User: The target is the Gp138 family membrane-puncturing spike protein of Acinetobacter baumannii: MALSNNERSPHLLNAINDAIKSALAVLWTNLPCIVDSYDPDKQTVSVTPAIQIPVMREDGSMELVDLPLIPDVPVCWPKAGGFALTFPVKRGDECLVHFSSRCIDLWWQNGGIQPPFENRKHDLSDGFATFAPQSQPKRLKNVATDAVELRNDGGNAKIRINDAG

The starting minibinder is: SLRKEIMRIIIEILEELFERIFEYQTSNFETLLRKYDKHASSSSSSRSSRRSRRVFRNIRRLLEISENTKRKNEEVIEELKEILEEMD

A model of the two together, with the target as the first chain:
Amino acid sequence: MALSNNERSPHLLNAINDAIKSALAVLWTNLPCIVDSYDPDKQTVSVTPAIQIPVMREDGSMELVDLPLIPDVPVCWPKAGGFALTFPVKRGDECLVHFSSRCIDLWWQNGGIQPPFENRKHDLSDGFATFAPQSQPKRLKNVATDAVELRNDGGNAKIRINDAG
Amino acid sequence: SLRKEIMRIIIEILEELFERIFEYQTSNFETLLRKYDKHASSSSSSRSSRRSRRVFRNIRRLLEISENTKRKNEEVIEELKEILEEMD
Repeated sequence: MALSNNERSPHLLNAINDAIKSALAVLWTNLPCIVDSYDPDKQTVSVTPAIQIPVMREDGSMELVDLPLIPDVPVCWPKAGGFALTFPVKRGDECLVHFSSRCIDLWWQNGGIQPPFENRKHDLSDGFATFAPQSQPKRLKNVATDAVELRNDGGNAKIRINDAG
Repeated sequence: SLRKEIMRIIIEILEELFERIFEYQTSNFETLLRKYDKHASSSSSSRSSRRSRRVFRNIRRLLEISENTKRKNEEVIEELKEILEEMD
């Protein structure tokens, strides 16, 4: 039975929308992750992404699956001008992994201005880890509102700078 | 007709786009598999071995899901080609 013009239009529009969704689904920007291990010599982490992705089963139902462990993710320290702030990264720490627009392999290995080694874009293999976002259960308690603090989690060891000088 | 010719071009573009997306997703997971294999080879504990098998299983499942999506996309393209053949 031939489809009417109205039935044909929804089929094409649906296919275009599906292609857009599929393209966006492979574009990785950043993910909250949990540290699995830390290599202090390379200053890299292996991480487990904390967000599951939905996938469609053959019967049309949706299933949530884990993203796999991502190894060898360089850590970003606050670092400039010959100075750095470093942290004793441990398994279980929460981090944000940012995925580079392009392949970083040669830059990571050599520094300086480098070409991409592979034609990867927004790829899970090209991440940088920062230690900024924390889930609500792991948020700091008693965060100062009147000073800048460098502190441990418990708040019993700190360096403060306030307005009083 | 001009409408039919425009539709044919859109279907060709859409088919190419689906192929590119599949290549990207597959490449993403295959690269991750290679990187993880290097990482795991630096460890020799039995706990590390069980973790490695779980990670490889997870990546292979994601690759299988990518193949399923590819087959469904091919069906969509074939349906669109049938509609095209029926246009004036």

All structures and outcomes here are computed, not measured.

The first mutant has histidine in place of Asn28 and tyrosine in place of Arg34, both in the binder's first helix. Asn28 touches the target's Asp123 and hydrogen-bonds to its Leu124 backbone, while Arg34 pairs with its Glu118. Is the binder improved?

Advisor: It appears not; predicted binding worsens. No reliable complex emerges, so either mutation could be responsible.

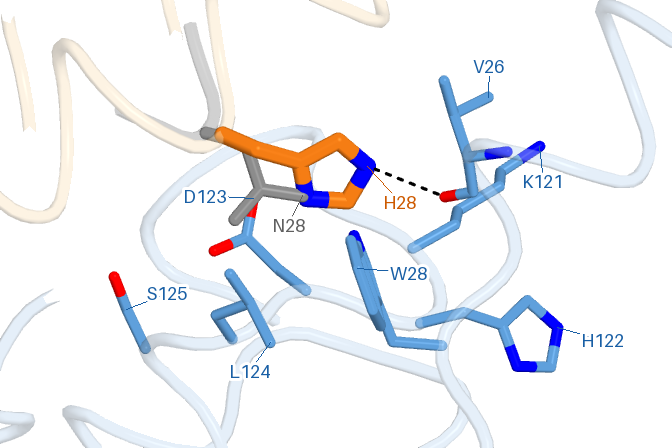
Histidine in place of Asn28 near the target's Asp123 and Leu124, with the old side chain gray, the new orange and the target blue. In every panel, a dashed line is a polar contact in that particular model; the text counts only contacts that most of the models share.

User: Take glutamine in place of Ile10, which touches the target's Leu12, and arginine in place of Lys35, which pairs with its Asp105. Tighter or looser?

Advisor: Neither; predicted affinity roughly matches the starting design, which remains the incumbent. Gln10 still touches the target's Leu12. Arg35 keeps contact with its Ser125 but loses the salt bridge, which may be dispensable.

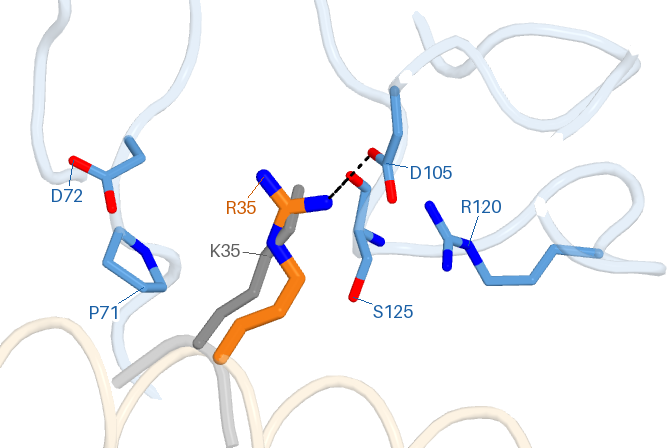
Arginine in place of Lys35, with the target's Asp105, Arg120 and Ser125.

User: Would asparagine in place of Leu17, isoleucine in place of Asn28 and alanine in place of Ile59 hurt the grip? Leu17 rests on the target's Ala19, and Ile59, in the second helix, on its Pro68.

Advisor: Yes, predicted binding weakens sharply, leaving no trustworthy pose. Giving up greasy contacts and a hydrogen-bonding amide together may be too much.

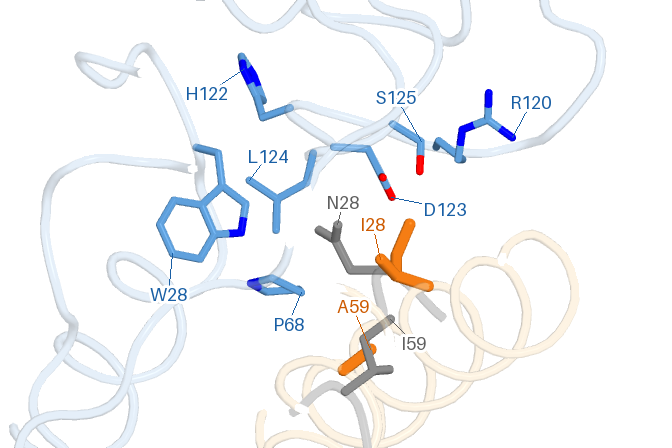
Isoleucine in place of Asn28 and alanine in place of Ile59, overlaid on the earlier pose near the target's Leu124 and Pro68.

User: What is the net effect of arginine in place of Asn28, methionine in place of Val55 and phenylalanine in place of Glu86? Val55 grazes the target's Leu69, and Glu86 has no lasting contact.

Advisor: A large predicted loss, with no dependable pose. Every losing mutant so far replaces Asn28, suggesting a selective position, though other mutations always accompany it.

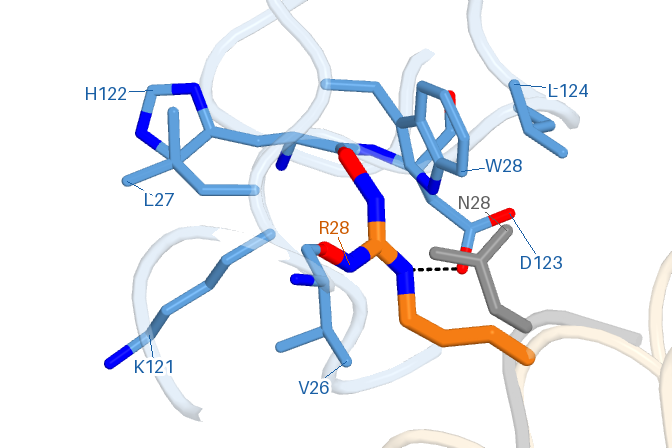
Arginine in place of Asn28, near the target's Trp28, Asp123 and Leu124.

User: Phenylalanine in place of Leu32 and isoleucine in place of Lys72 would impair recognition. True? Leu32 lies against the target's Pro68 and Ile70, while Lys72 brushes its Met56 and Arg57.

Advisor: True, predicted recognition suffers badly, and the binder's placement is uncertain. A ring may crowd leucine's space, but Ile72 could also contribute.

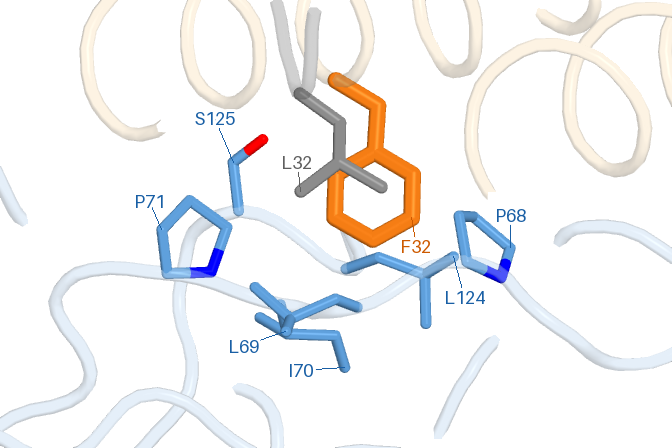
Phenylalanine in place of Leu32, with the target's Pro68, Ile70 and Leu124.

User: Is binding worse or better with glutamine in place of Asn28 and arginine in place of Lys35, the residues facing the target's Asp123 and Asp105?

Advisor: Better, by prediction, making this the incumbent. Gln28 hydrogen-bonds to the target's Trp28 and Val26 backbone, and Arg35 pairs with its Asp105. Since Arg35 brought no gain earlier, the longer amide is the likelier cause, offering reach and hydrogen bonding without a ring, branch or charge.

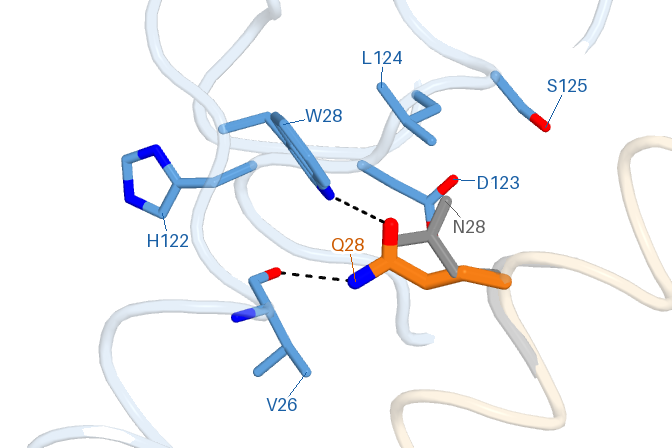
Glutamine in place of Asn28, with the target's Val26, Trp28 and Asp123.

User: Is the incumbent improved by lysine in place of Arg35, undoing that mutation, and proline in place of Ile83, which touches the target's Arg8 and His11?

Advisor: It appears not; predicted binding barely changes. Lys35 keeps the salt bridge, so either positive residue seems to serve. Pro83 only skims the target's Asn6, and its helix-breaking tendency may matter little near the chain's end.

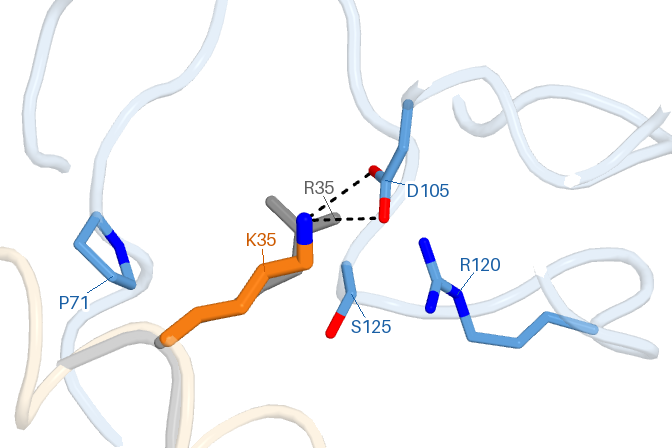
Lysine in place of Arg35, with the target's Asp105 and Ser125.

User: Try glutamine in place of Arg35 and leucine in place of His39, which touches the target's Pro71 and hydrogen-bonds to its Asp72. Tighter or looser than the incumbent?

Advisor: Looser, as modelled. Gln35 loses the salt bridge and scarcely reaches the target's Ser125. Leu39 still meets its Pro71 but cannot make the hydrogen bond. Thinning this polar patch probably explains the loss.

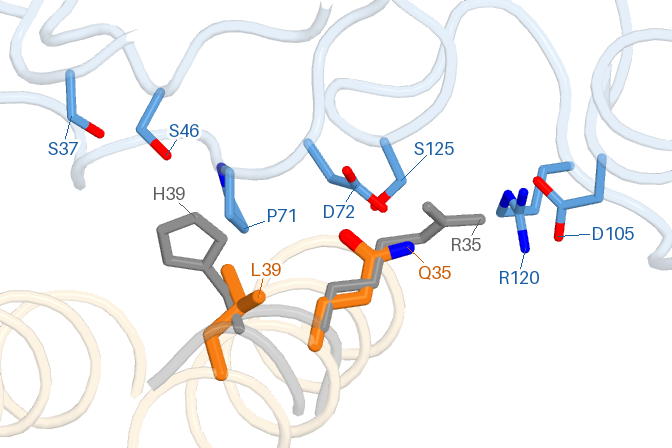
Glutamine in place of Arg35 and leucine in place of His39, near the target's Pro71, Asp72 and Asp105.

User: Would lysine in place of Arg51 and valine in place of Ile65 hurt? Arg51 pairs with the target's Asp36, and Ile65 touches its Val55 and Val65.

Advisor: No, predicted binding holds steady, so the incumbent stays. Lysine preserves the salt bridge and valine still reaches the target's Val55, apparently retaining enough of the same chemistry.

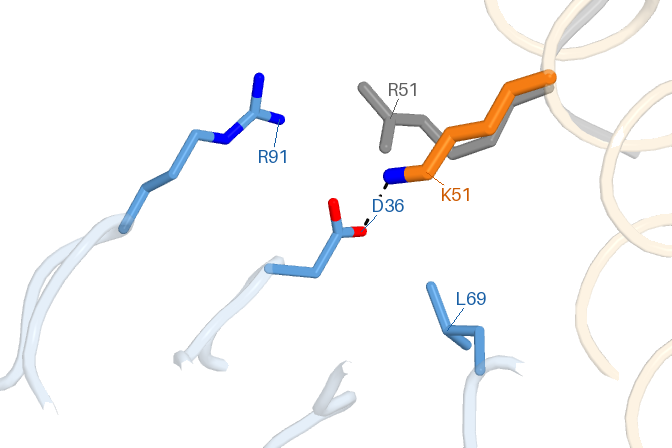
Lysine in place of Arg51, with the target's Asp36 and Arg91.

User: What is the net effect of tyrosine in place of Arg34, now without a steady partner, and asparagine in place of Arg71, which pairs with the target's Glu58?

Advisor: Essentially none is predicted. Neither new residue holds a contact, so that salt bridge seems expendable. Tolerance of Tyr34 here also casts suspicion on His28 in the first mutant.

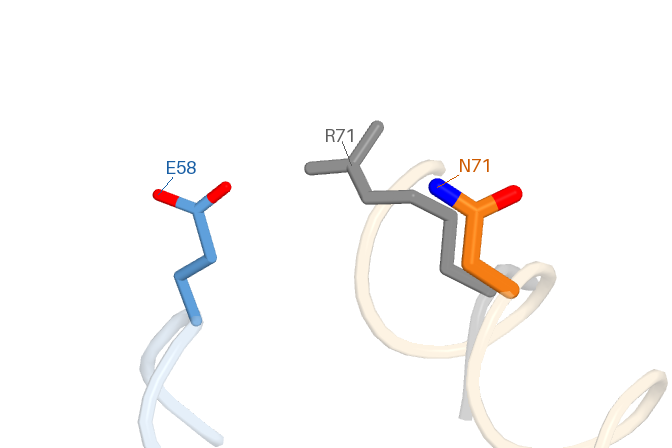
Asparagine in place of Arg71, with the target's Glu58.

User: Leucine in place of Phe18, with methionine in place of both Ile59 and Arg71, would impair recognition. True? They touch, respectively, the target's Asp18 and Ala19, its Pro68, and its Glu58.

Advisor: True, predicted recognition is impaired. Leu18 keeps only the target's Ala19, Met59 still meets its Pro68, and Met71 hardly reaches its Glu58. The lost contacts also vanish harmlessly in earlier mutants, so they don't explain this result.

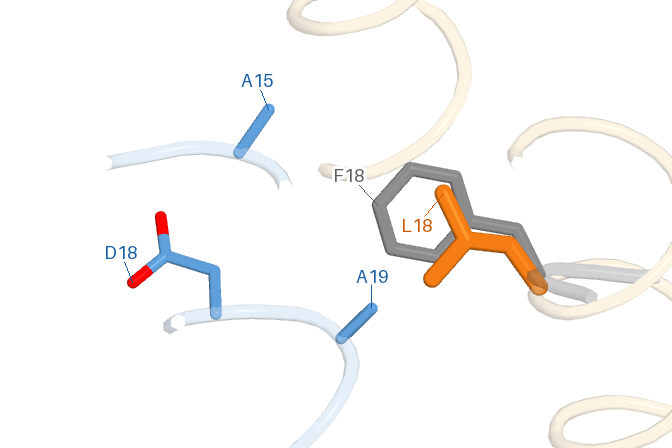
Leucine in place of Phe18, with the target's Ala15, Asp18 and Ala19.

User: Is binding worse or better with phenylalanine in place of Met7, lysine in place of Arg51 and arginine in place of Lys72? Met7 touches the target's Leu12, Arg51 its Asp36, and Lys72 nothing consistently.

Advisor: Better in the prediction, and this becomes the incumbent. Phe7 and Lys51 keep those partners, while Arg72 gains the target's Met56 and a hydrogen bond to its Glu58 backbone. Lys51 looked neutral before, so arginine's reach or phenylalanine's broad face probably helps.

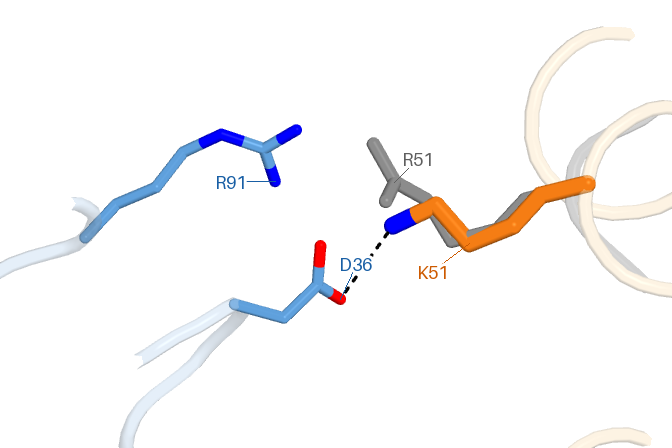
Lysine in place of Arg51, beside the target's Asp36 and Arg91.

User: Is this binder improved by glycine in place of Ile59, on the target's Pro68, and glutamate in place of Arg72, on its Met56?

Advisor: It appears not; predicted binding worsens. Both positions lose their contacts, as do the binder's Leu14, Leu17 and Lys51. Glycine may loosen the helix, and glutamate may be repelled by the target's Glu58.

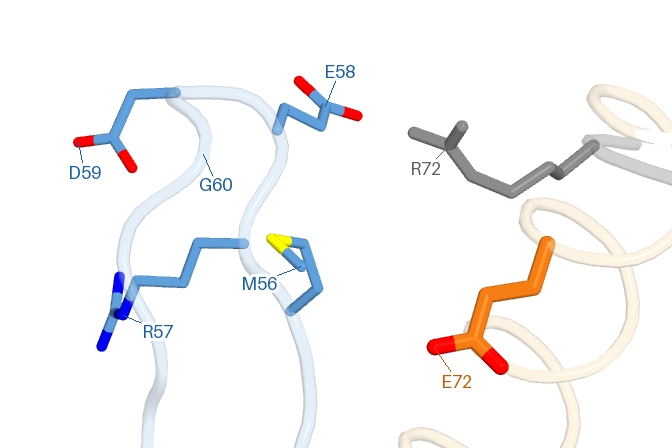
Glutamate in place of Arg72, near the target's Met56, Glu58 and Asp59.

User: Consider tyrosine in place of both Ile21, which lies on the target's Ser22 and Ala23, and Leu32, now against its Leu124. Tighter or looser?

Advisor: Far looser by prediction, with no convincing pose. Both mutants with a ring at position 32 fare badly, which suggests crowding, though Tyr21 might clash too.

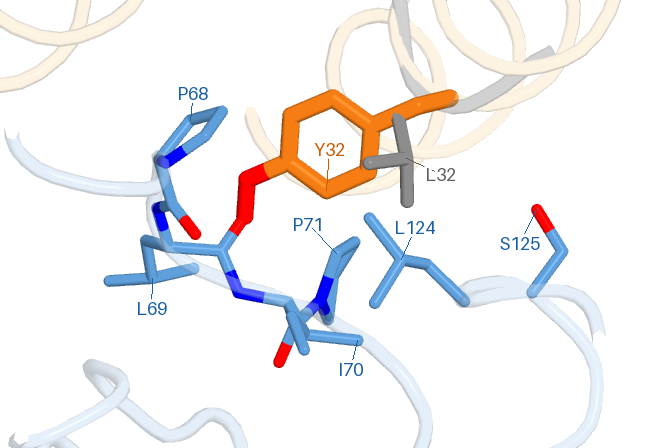
Tyrosine in place of Leu32, with the target's Pro68, Ile70 and Leu124.

User: Would histidine in place of Leu62, which touches the target's Pro68, and glutamate in place of Ile83, which touches its His11, hurt the grip?

Advisor: No, predicted binding improves greatly, and both are kept. His62 nestles against the target's Ile53, Leu67 and Pro68 and hydrogen-bonds to its Asp66 backbone. Glu83 hydrogen-bonds to its Ser9. A ring that both packs and bonds plausibly suits this loop, but the credit cannot be divided.

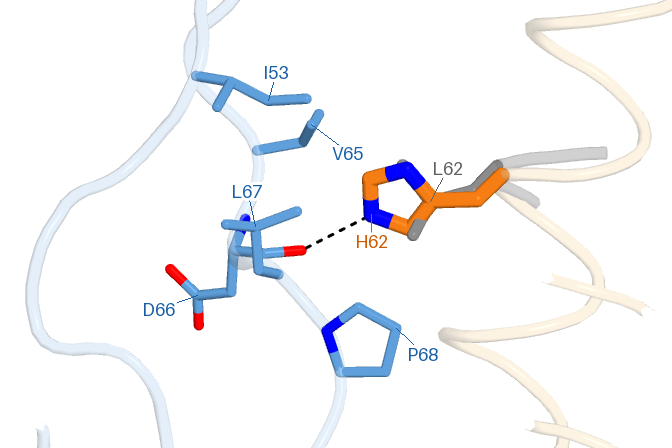
Histidine in place of Leu62, with the target's Ile53, Asp66, Leu67 and Pro68.

User: Which design is best overall, and what does this target want?

Advisor: That last mutant, predicted to bind far better than the start: SLRKEIFRIIIEILEELFERIFEYQTSQFETLLRRYDKHASSSSSSRSSRKSRRVFRNIRRHLEISENTKRRNEEVIEELKEELEEMD

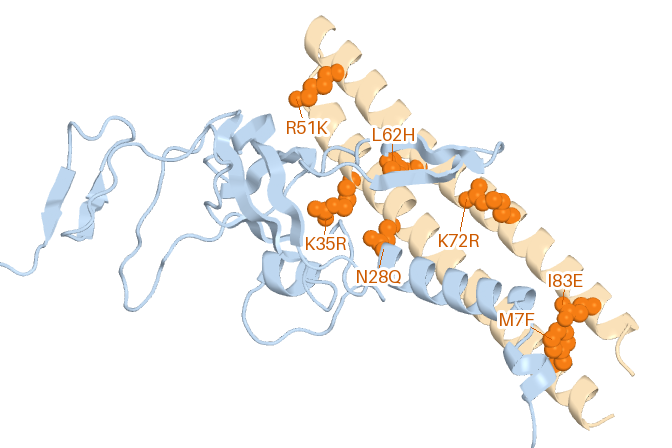
The final complex, target pale blue and binder pale orange, with mutated side chains as orange spheres.

It carries Phe7, Gln28, Arg35, Lys51, His62, Arg72 and Glu83. The predictions favor nonpolar binder residues at 7, 14, 17, 18 and 21 along the target's helix from Leu12 to Ala23, and Leu32 and Ile59 against its Pro68 loop.

They also favor hydrogen bonds to the target's exposed backbone, from Gln28, His62 and Arg72. His39 and Glu83 add polar contacts, and either lysine or arginine suits positions 35 and 51.

With the caveat that mutations come in groups, the predictions argue against histidine, isoleucine or arginine at 28, aromatic rings at 32, replacing Ile59, stripping the polar pair at 35 and 39, and isoleucine or glutamate at 72.